# Editing an antibody against an Amnibacterium homeodomain-like protein

The binder covers a helical surface of a homeodomain-like domain-containing protein from Amnibacterium, where small and nonpolar side chains lie beside a stretch of charged ones. The binder is an antibody Fv, with heavy and light chains each numbered sequentially. All structures and binding effects here are predictions and may be mistaken.

Target sequence: MSEGTERKRFERGVEALRQIPDPLRRLDAVRAAREELESLEAEAVRSARSEGATWKAIGALYGLSKQGAQQRFRASGVVREDG

Starting design: VH: QVQLVQSGAEVKKPGSSVKVSCKASGGTFRNDGISWVRQAPGQGLEWMGWIIPELNLTNYAQKFQGRVIITADESSNTAYMELNSLKSEDTAVYYCAKQAIKYFKFTGSFRLLPADIWGQGTMVTVSS VL: DIVLTQTPLSLPVSLGDQASISCRSSQSLEYIFASPRLHWYLQKPGQSPKLLIYKTSNRYSGVPDRFSGSGSGTDFTLKISRVEAEDLGVYFCSQDDGLEGSTFGAGTKLELK

Predicted structure:
């Protein structure tokens, strides 16, 4: 797919969230979407680390120090022990 | 790998109570959810409730509220399920099962992952 | 409570057949940006359930790739591309929201013809 097509699909998804009539249902859907994106972020960090990216390089994407990046991703399971 | 070992089979009379234990070995369940699920003979699975020891939190299925008590003893790495006022329809195999917890930093929420490690089951027979 | 209805209740097969098991929920499990929390377990005779598929289509660790899950909304499917003897038993779908409300289908018995 072209990049323009993927952007329009994403924008339709965001608009669908806005259009959920019940505010509590809308909040629940937004909460679930945020959780999914946090999971995707953790996966991306794990992939970057496995391919040799430094914590300094990862931190730079967020305006964080090396230690700040390590701390940010500790609780999402990237730094935490598996199992 | 964590293993869950349950207490042995029990025969109970109607109106009595049963308390089934579930001991974790090869690790701890402090940071996990422990669910209790039962299966009557020839029947499907029925969720009863869970405990999350780290959060000091329990949750019971509506059907069992008022009759079930789920506890954990972290020092012995053992969870317990007590079912009160037993009836013949409570005859079932009772399973404990472990659920990992995923914490989400930005929402401040958590989700239990599906049960991936199950105990061997404890047969509880309720008959007069 | 969300009711899960499995079909068929019994599925006779020959080894090597493709098998397909359906699970329908009484309410939509759909989220716009998240996979439905619809899971599949296998229970072999005399054993406890084993997790096969979680969140619709993710194979649990050690599960062979002949197992696949799919679906959306209220309609979900587990497929086995080539049934092996070790696959025989009762398959359950389940759903939850990650906090409470866990429910199970009645099961589908996969058995030899």
């Amino acid at each position: 797919m072209s990049e323009g097509t993927e952007r329009k699909r994403f924008e339709r998804g965001v608009e669908a969230l806005r259009q959920i009539p019940d505010p509590l249902r809308r909040l629940d859907a937004v909460r679930a979407a945020r959780e999914e994106l946090e999971s995707l972020e953790a996966e991306a960090v794990r992939s970057a680390r496995s391919e040799g990216a430094t914590w300094k390089a990862i931190g730079a994407l967020y305006g964080l120090s090396k230690q700040g990046a390590q701390q940010r991703f500790r609780a999402s399971g990237v730094v935490r022990e598996d199992g | 790998q964590v293993q869950l070992v349950q207490s042995g089979a029990e025969v109970k009379k109607p109106g009595s109570s049963v308390k089934v234990s579930c001991k974790a070995s090869g690790g701890t369940f402090r940071n996990d959810g422990i669910s209790w699920v039962r299966q009557a003979p020839g029947q499907g699975l029925e969720w009863m409730g869970w405990i999350i020891p780290e959060l000091n939190l329990t949750n019971y299925a509506q059907k069992f509220q008022g009759r079930v008590i789920i506890t954990a003893d972290e020092s012995s790495n053992t969870a317990y399920m007590e079912l009160n006022s037993l009836k013949s329809e409570d005859t079932a195999v009772y399973y404990c099962a472990k659920q990992a917890i995923k914490y989400f930093k930005f929402t401040g929420s958590f989700r239990l992952l599906p049960a991936d490690i199950w105990g061997q089951g404890t047969m509880v027979t309720v008959s007069s | 409570d969300i009711v899960l209805t499995q079909t068929p209740l019994s599925l006779p097969v020959s080894l090597g057949d493709q098998a397909s098991i359906s699970c329908r929920s009484s309410q939509s499990l759909e989220y716009i940006f998240a996979s439905p929390r619809l899971h599949w377990y296998l229970q072999k005779p005399g054993q406890s359930p084993k997790l096969l598929i979680y969140k619709t289509s993710n194979r649990y660790s050690g599960v062979p790739d002949r197992f696949s899950g799919s679906g959306s909304g209220t309609d979900f499917t587990l497929k086995i591309s080539r049934v092996e003897a070790e696959d025989l038993g009762v398959y359950f779908c389940s759903q939850d929201d990650g906090l409470e409300g866990s429910t199970f289908g009645a099961g589908t018995k996969l058995e030899l013809k």

Each mutant is made from, and compared with, the working design, meaning the best one so far.

## Heavy F106L

Q: Heavy F106, in CDR-H3, packs against target E38 and R72, and its backbone hydrogen-bonds to target R34 and E38. Is the F106L mutant predicted to bind worse?

A: No, about equally, so the edit is not kept. Leucine retains the backbone bonds and E38 packing but loses R72, which suggests the ring adds little.

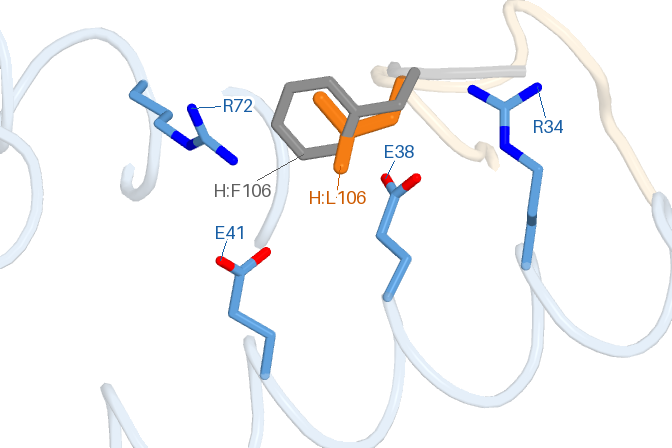
Heavy F106L near target R34, E38 and R72, with the old side chain gray, the new one orange and target residues blue. Only one of the repeated predictions is pictured each time, with dashes for its possible hydrogen bonds; the description keeps to bonds found in a majority of the models.

## Heavy F106N

Q: The same phenylalanine, lying against target E38 and R72, becomes asparagine. How well is this mutant expected to bind?

A: Probably better than before, and it becomes the working design. Heavy N106 keeps the backbone bonds and E38 packing, loses R72, and adds a hydrogen bond to E38. An amide may suit this acidic neighbor better than either hydrocarbon side chain.

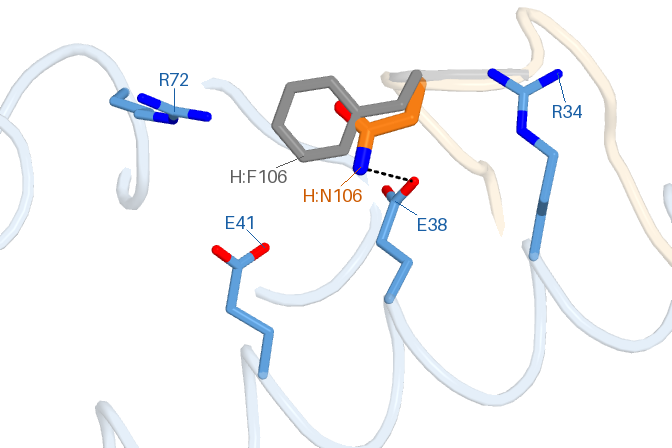
Heavy F106N with target R34, E38, E41 and R72.

## Light F33L

Q: Light F33, in CDR-L1, nestles among target F10, G13, V14, L17 and A33. Is the F33L mutant modelled as a stronger binder or a weaker one?

A: A weaker one, and it is set aside. Leucine reaches only target A33. It is nonpolar too, but apparently lacks the breadth to cover this patch.

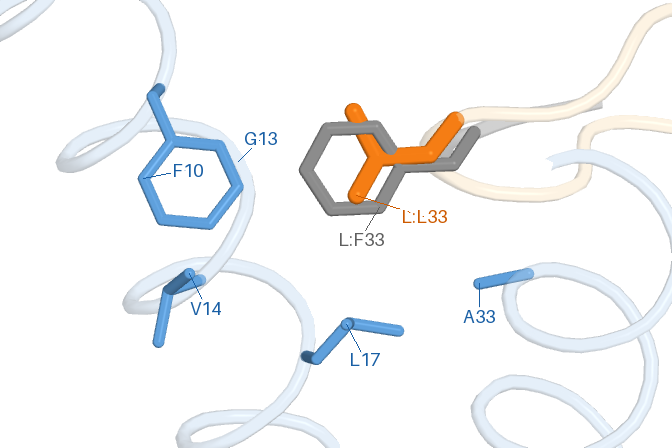
Light F33L with target F10, G13, V14, L17 and A33.

## Heavy R111V and light F33Y

Q: Heavy R111, in CDR-H3, forms a salt bridge with target E35 and packs against both E35 and the like-charged R31. Light F33 covers the nonpolar patch. Do R111V and F33Y together weaken the predicted interaction?

A: Yes, greatly, and both are dropped. The mutant has no reliably modelled placement on the target. Removing a charge or pushing a hydroxyl into a nonpolar site could each be costly, but this pair cannot separate them.

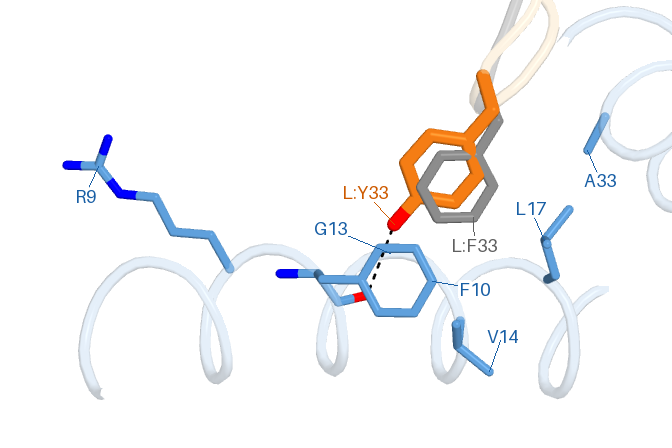
Light F33Y with target F10, G13, V14, L17 and A33.

## Heavy T107V

Q: Heavy T107, in CDR-H3, rests against target R34. Which label fits the predicted effect of T107V: beneficial, detrimental or neutral?

A: Beneficial, and the edit joins the working design. Valine packs against target R34 and E35, and its backbone hydrogen-bonds to E38. Meanwhile heavy N106 loses its backbone bond to R34 and its added bond to E38. A methyl in place of a hydroxyl may sit better against the hydrocarbon stems of these charged residues.

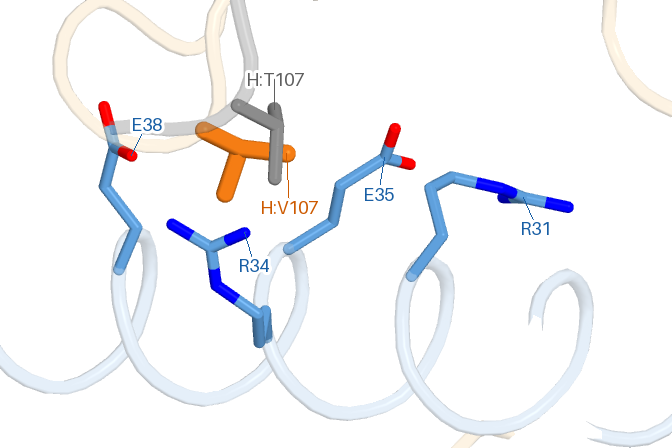
Heavy T107V with target R31, R34, E35 and E38.

## Heavy K105P and light Y31Q

Q: Heavy K105, in CDR-H3, hydrogen-bonds through its backbone to target E38 and also bonds to the backbone of target Q71. Light Y31, in CDR-L1, hydrogen-bonds to target D28 and packs against D28, A29 and A32. With K105P and Y31Q, is binding predicted to be worse?

A: Yes, worse, so neither is kept. Proline trades both bonds for packing against target A75, glutamine only grazes A32, and heavy K102 loses its bond to target S39. Either edit could be responsible.

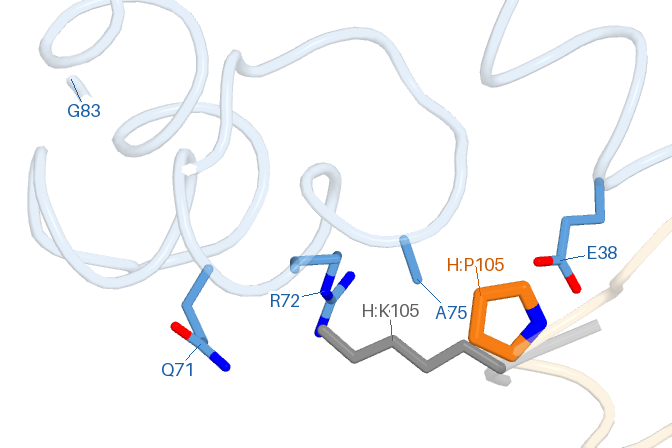
Heavy K105P with target E38, Q71, R72 and A75.

## Heavy R111Y and light Y31K

Q: Heavy R111 pairs with target E35, and light Y31 bonds to target D28. After R111Y and Y31K, how well should the mutant bind?

A: Probably far less well, and it is discarded. Heavy Y111 just brushes E35, and light K31 holds no lasting contact, despite a charge that might complement D28. Light K55 loses its salt bridge to target E36, which light F33 now touches. Disturbing two polar anchors at once plausibly explains the large drop.

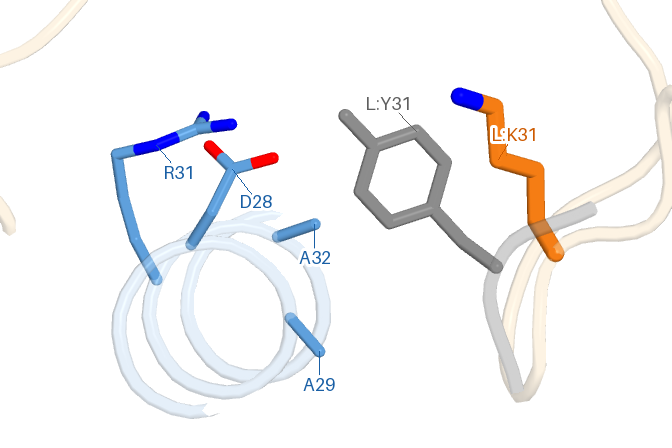
Light Y31K with target D28, A29, R31 and A32.

## Light F33E

Q: The light F33 ring, set against target F10, V14 and their neighbors, becomes glutamate. Does the prediction describe a stronger binder or a weaker one?

A: A much weaker one, so F33 stays. No dependable bound arrangement emerges. A carboxylate would probably give up its water here without finding a compensating partner.

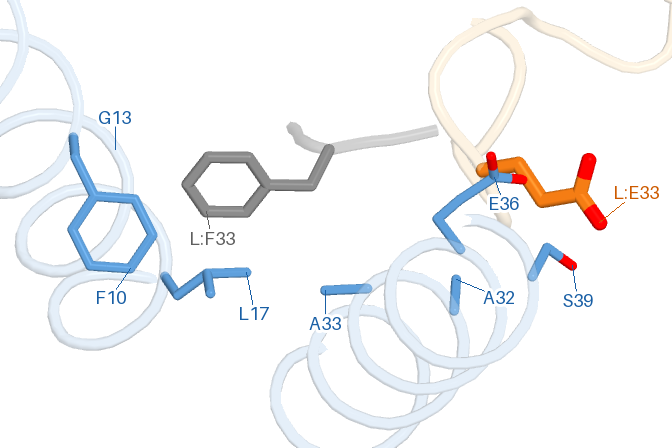
Light F33E laid onto the working design's pose, with target F10, G13, L17, A33 and E36.

## Heavy K102T

Q: Heavy K102, in CDR-H3, hydrogen-bonds to target S39. Does K102T weaken the computed interaction?

A: No, it is essentially unaffected, and the working design stands. Threonine makes no persistent contact with the target, so the S39 bond seems to be worth little.

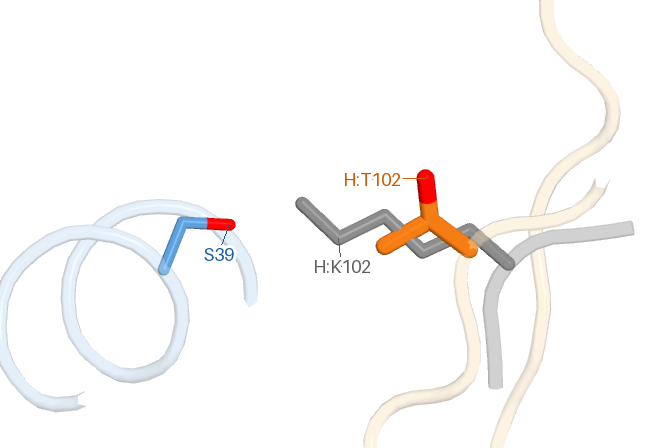
Heavy K102T with target S39.

## Light Y31F

Q: Light Y31 lies over target D28, A29 and A32, and Y31F removes the hydroxyl that can bond to D28. Is the predicted effect beneficial, detrimental or neutral?

A: Detrimental, and tyrosine is retained. The ring now packs against target A32 and A33, having lost D28 and A29. The hydroxyl probably both supplies a bond and holds the ring in position.

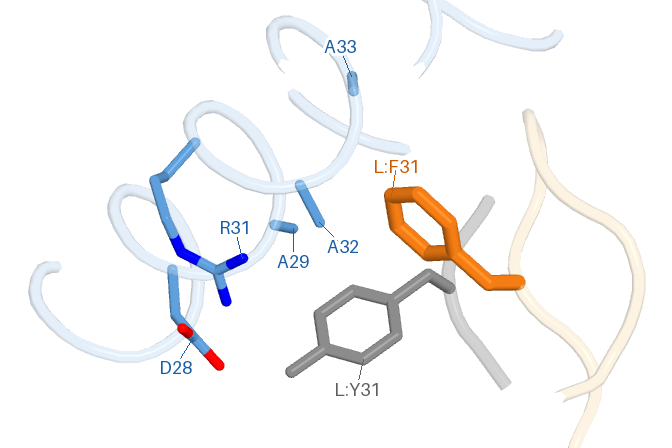
Light Y31F with target D28, A29, A32 and A33.

## Heavy N31S

Q: Heavy N31, in CDR-H1, has no stable contact with the target. Is the N31S mutant expected to bind worse?

A: No, about equally, and the edit is not adopted. Serine also stays out of contact, so the interface likely has little stake in this swap.

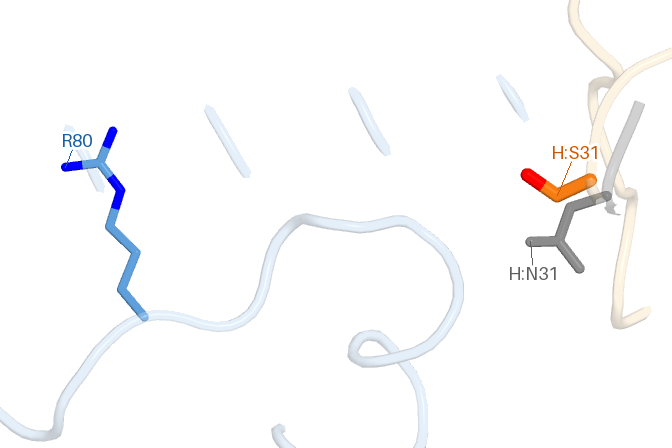
Heavy N31S with target R80.

## Light F33L with heavy V107 in place

Q: Light F33 still touches target F10, G13, V14, L17 and A33, but the working design now includes heavy V107. After F33L in this setting, how well is it predicted to bind?

A: Probably less well, so the edit is again dropped. Leucine touches only A33. Light I32 picks up target I20, which apparently cannot make up for the missing ring.

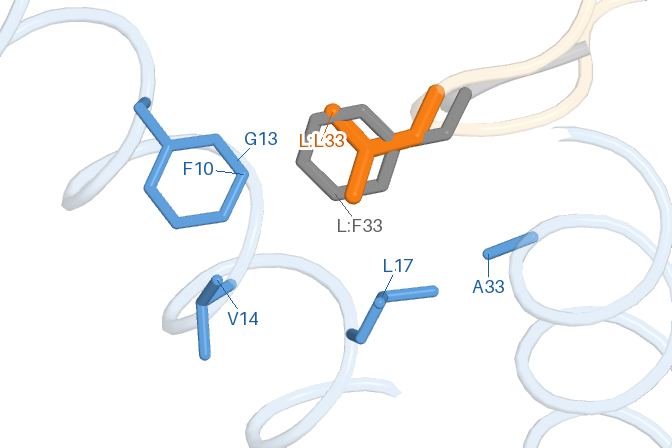
Light F33L with target F10, G13, V14, L17 and A33.

## Heavy R111P

Q: Heavy R111 lies against target R31 and forms a salt bridge with E35. Is R111P computed to give a stronger binder or a weaker one?

A: A far weaker one, and it is rejected. Proline makes no lasting contact, and heavy K102 lets go of target S39. Light A34 now touches target A32, light L99 touches L24, and light D97 nears the like-charged D28. These distant changes suggest that proline shifts the loop or the binder, besides removing the salt bridge.

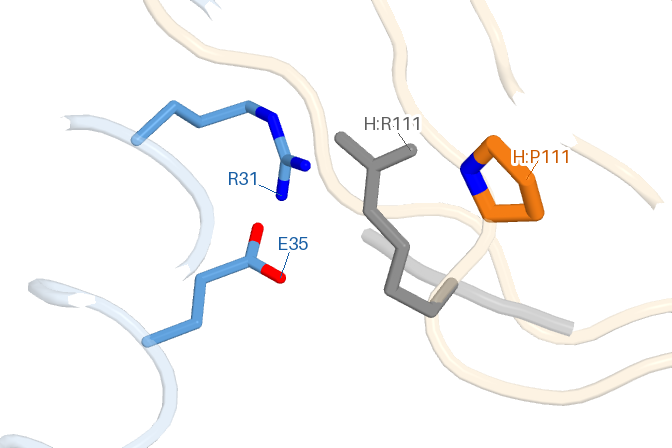
Heavy R111P with target R31 and E35.

## Heavy F104M and light Y31L

Q: Heavy F104, in CDR-H3, packs against target E35 and E38, while light Y31 covers target D28, A29 and A32. Do F104M and Y31L weaken the modelled interaction?

A: Yes, severely, and neither is carried forward. The complex cannot be placed with confidence. Leucine lacks the hydroxyl that seemed useful at light 31, but the share owed to F104M is unknown.

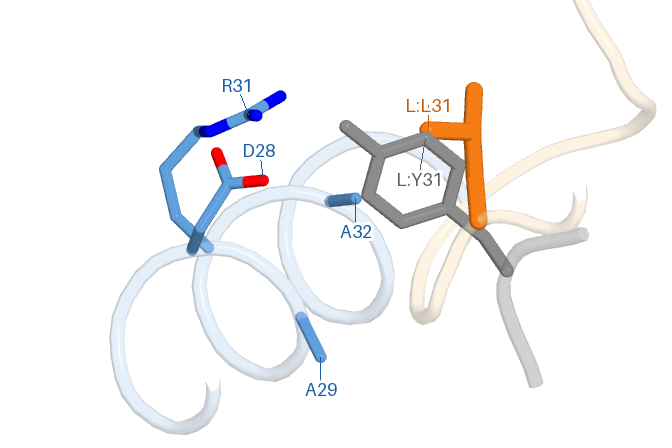
Light Y31L laid onto the working design's pose, with target D28, A29 and A32.

## Heavy R111V

Q: Heavy R111, which contacts target R31 and E35, becomes valine with no accompanying edit. Is the predicted effect beneficial, detrimental or neutral?

A: Detrimental, so arginine stays. Valine scarcely reaches E35, suggesting that arginine's length and charge outweigh any repulsion from R31. The drop is smaller than with proline. It is also smaller than when paired with light F33Y, hinting that F33Y did harm too, though that mutant lacked heavy V107.

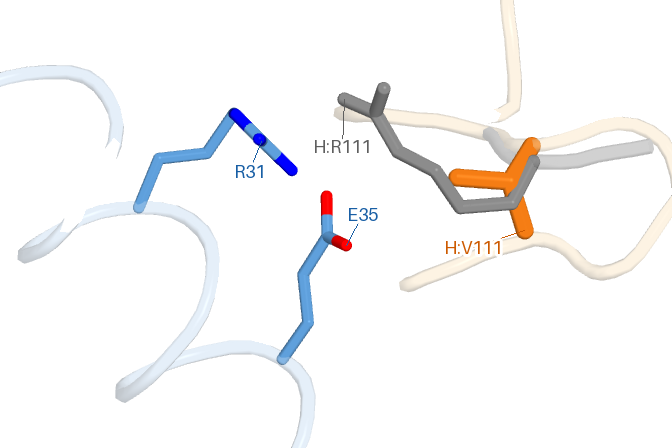
Heavy R111V with target R31 and E35.

## Heavy K102Y

Q: Heavy K102, the hydrogen-bond partner of target S39, becomes tyrosine. Is this mutant predicted to bind worse?

A: No, about equally, and the working design is unchanged. The ring packs against target G77 and V78 instead. With lysine, threonine and tyrosine faring alike, this position appears tolerant.

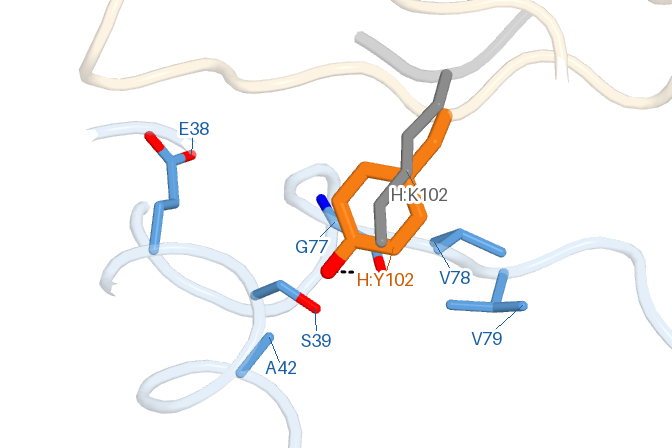
Heavy K102Y with target S39, G77 and V78.

## Heavy K105P and light G98Q

Q: Heavy K105 bonds to target E38 and Q71, while light G98, in CDR-L3, has no regular target contact. After K105P and G98Q, how well is the mutant expected to bind?

A: Probably better, and both edits enter the working design. Proline again packs against target A75, and glutamine packs against D28. Light L99 gains target L24, and light D97 forms a salt bridge with R25, though it also nears the like-charged D28.

The wider CDR-L3 contact may explain the gain, but neither edit is tested alone. Since proline is acceptable here, light Y31Q becomes the likelier culprit in the earlier pairing.

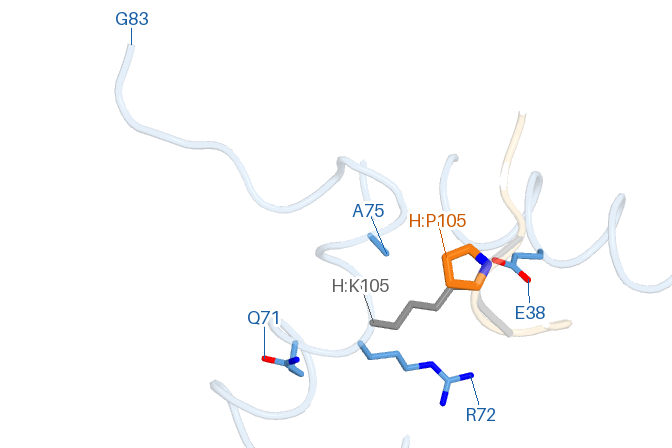
Heavy K105P with target E38, Q71, R72 and A75.

## Heavy P105H and light A34K

Q: Heavy P105 touches target A75, and light A34, in CDR-L1, touches target E36. Do P105H and A34K give a stronger predicted binder or a weaker one?

A: A much weaker one, and both are dropped. Histidine keeps A75 and restores the backbone bond to E38, but light K34 finds no steady partner. Light Y31 loses D28 altogether, and light K55 loses its salt bridge to E36. New packing of light Q98 against target R31 and light L99 against D28 does not compensate. Lysine may be displacing CDR-L1, although the two edits are not separated.

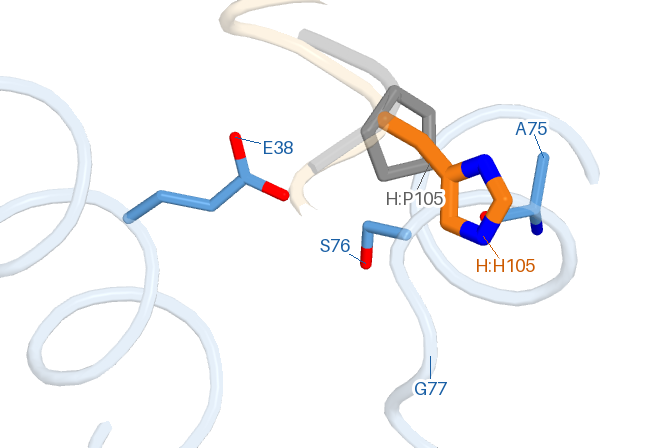
Heavy P105H with target E38, A75, S76 and G77.

## The final design

The best design carries heavy K105P, F106N and T107V with light G98Q. It is predicted to bind far better than the start, with a confidently modelled interface.

Final design: VH: QVQLVQSGAEVKKPGSSVKVSCKASGGTFRNDGISWVRQAPGQGLEWMGWIIPELNLTNYAQKFQGRVIITADESSNTAYMELNSLKSEDTAVYYCAKQAIKYFPNVGSFRLLPADIWGQGTMVTVSS VL: DIVLTQTPLSLPVSLGDQASISCRSSQSLEYIFASPRLHWYLQKPGQSPKLLIYKTSNRYSGVPDRFSGSGSGTDFTLKISRVEAEDLGVYFCSQDDQLEGSTFGAGTKLELK

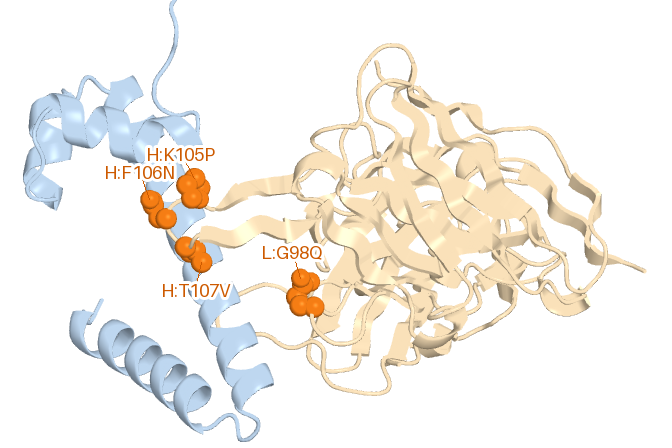
The whole final complex, with the target pale blue, the binder pale orange and side chains that differ from the start as orange spheres.

## What this target wants

The predictions favor three anchors. Light 33 needs a broad, nonpolar ring for the patch around target F10, V14 and L17. Light 31 needs tyrosine, whose ring covers target A29 and A32 while its hydroxyl bonds to D28. Heavy 111 needs a long, positive side chain to pair with target E35.

Beside target E38, the predictions prefer a small amide at heavy 106 and nonpolar valine at heavy 107. They also favor heavy P105 and light Q98 as a pair, with CDR-L3 reaching target L24, R25 and D28. Heavy 31 and 102 tolerate the replacements tried.

The predictions argue against shrinking or charging light 33, removing the hydroxyl at light 31, or putting valine or especially proline at heavy 111. Adding lysine near an acidic target residue is no guarantee of a salt bridge: neither light K31 nor light K34 finds one.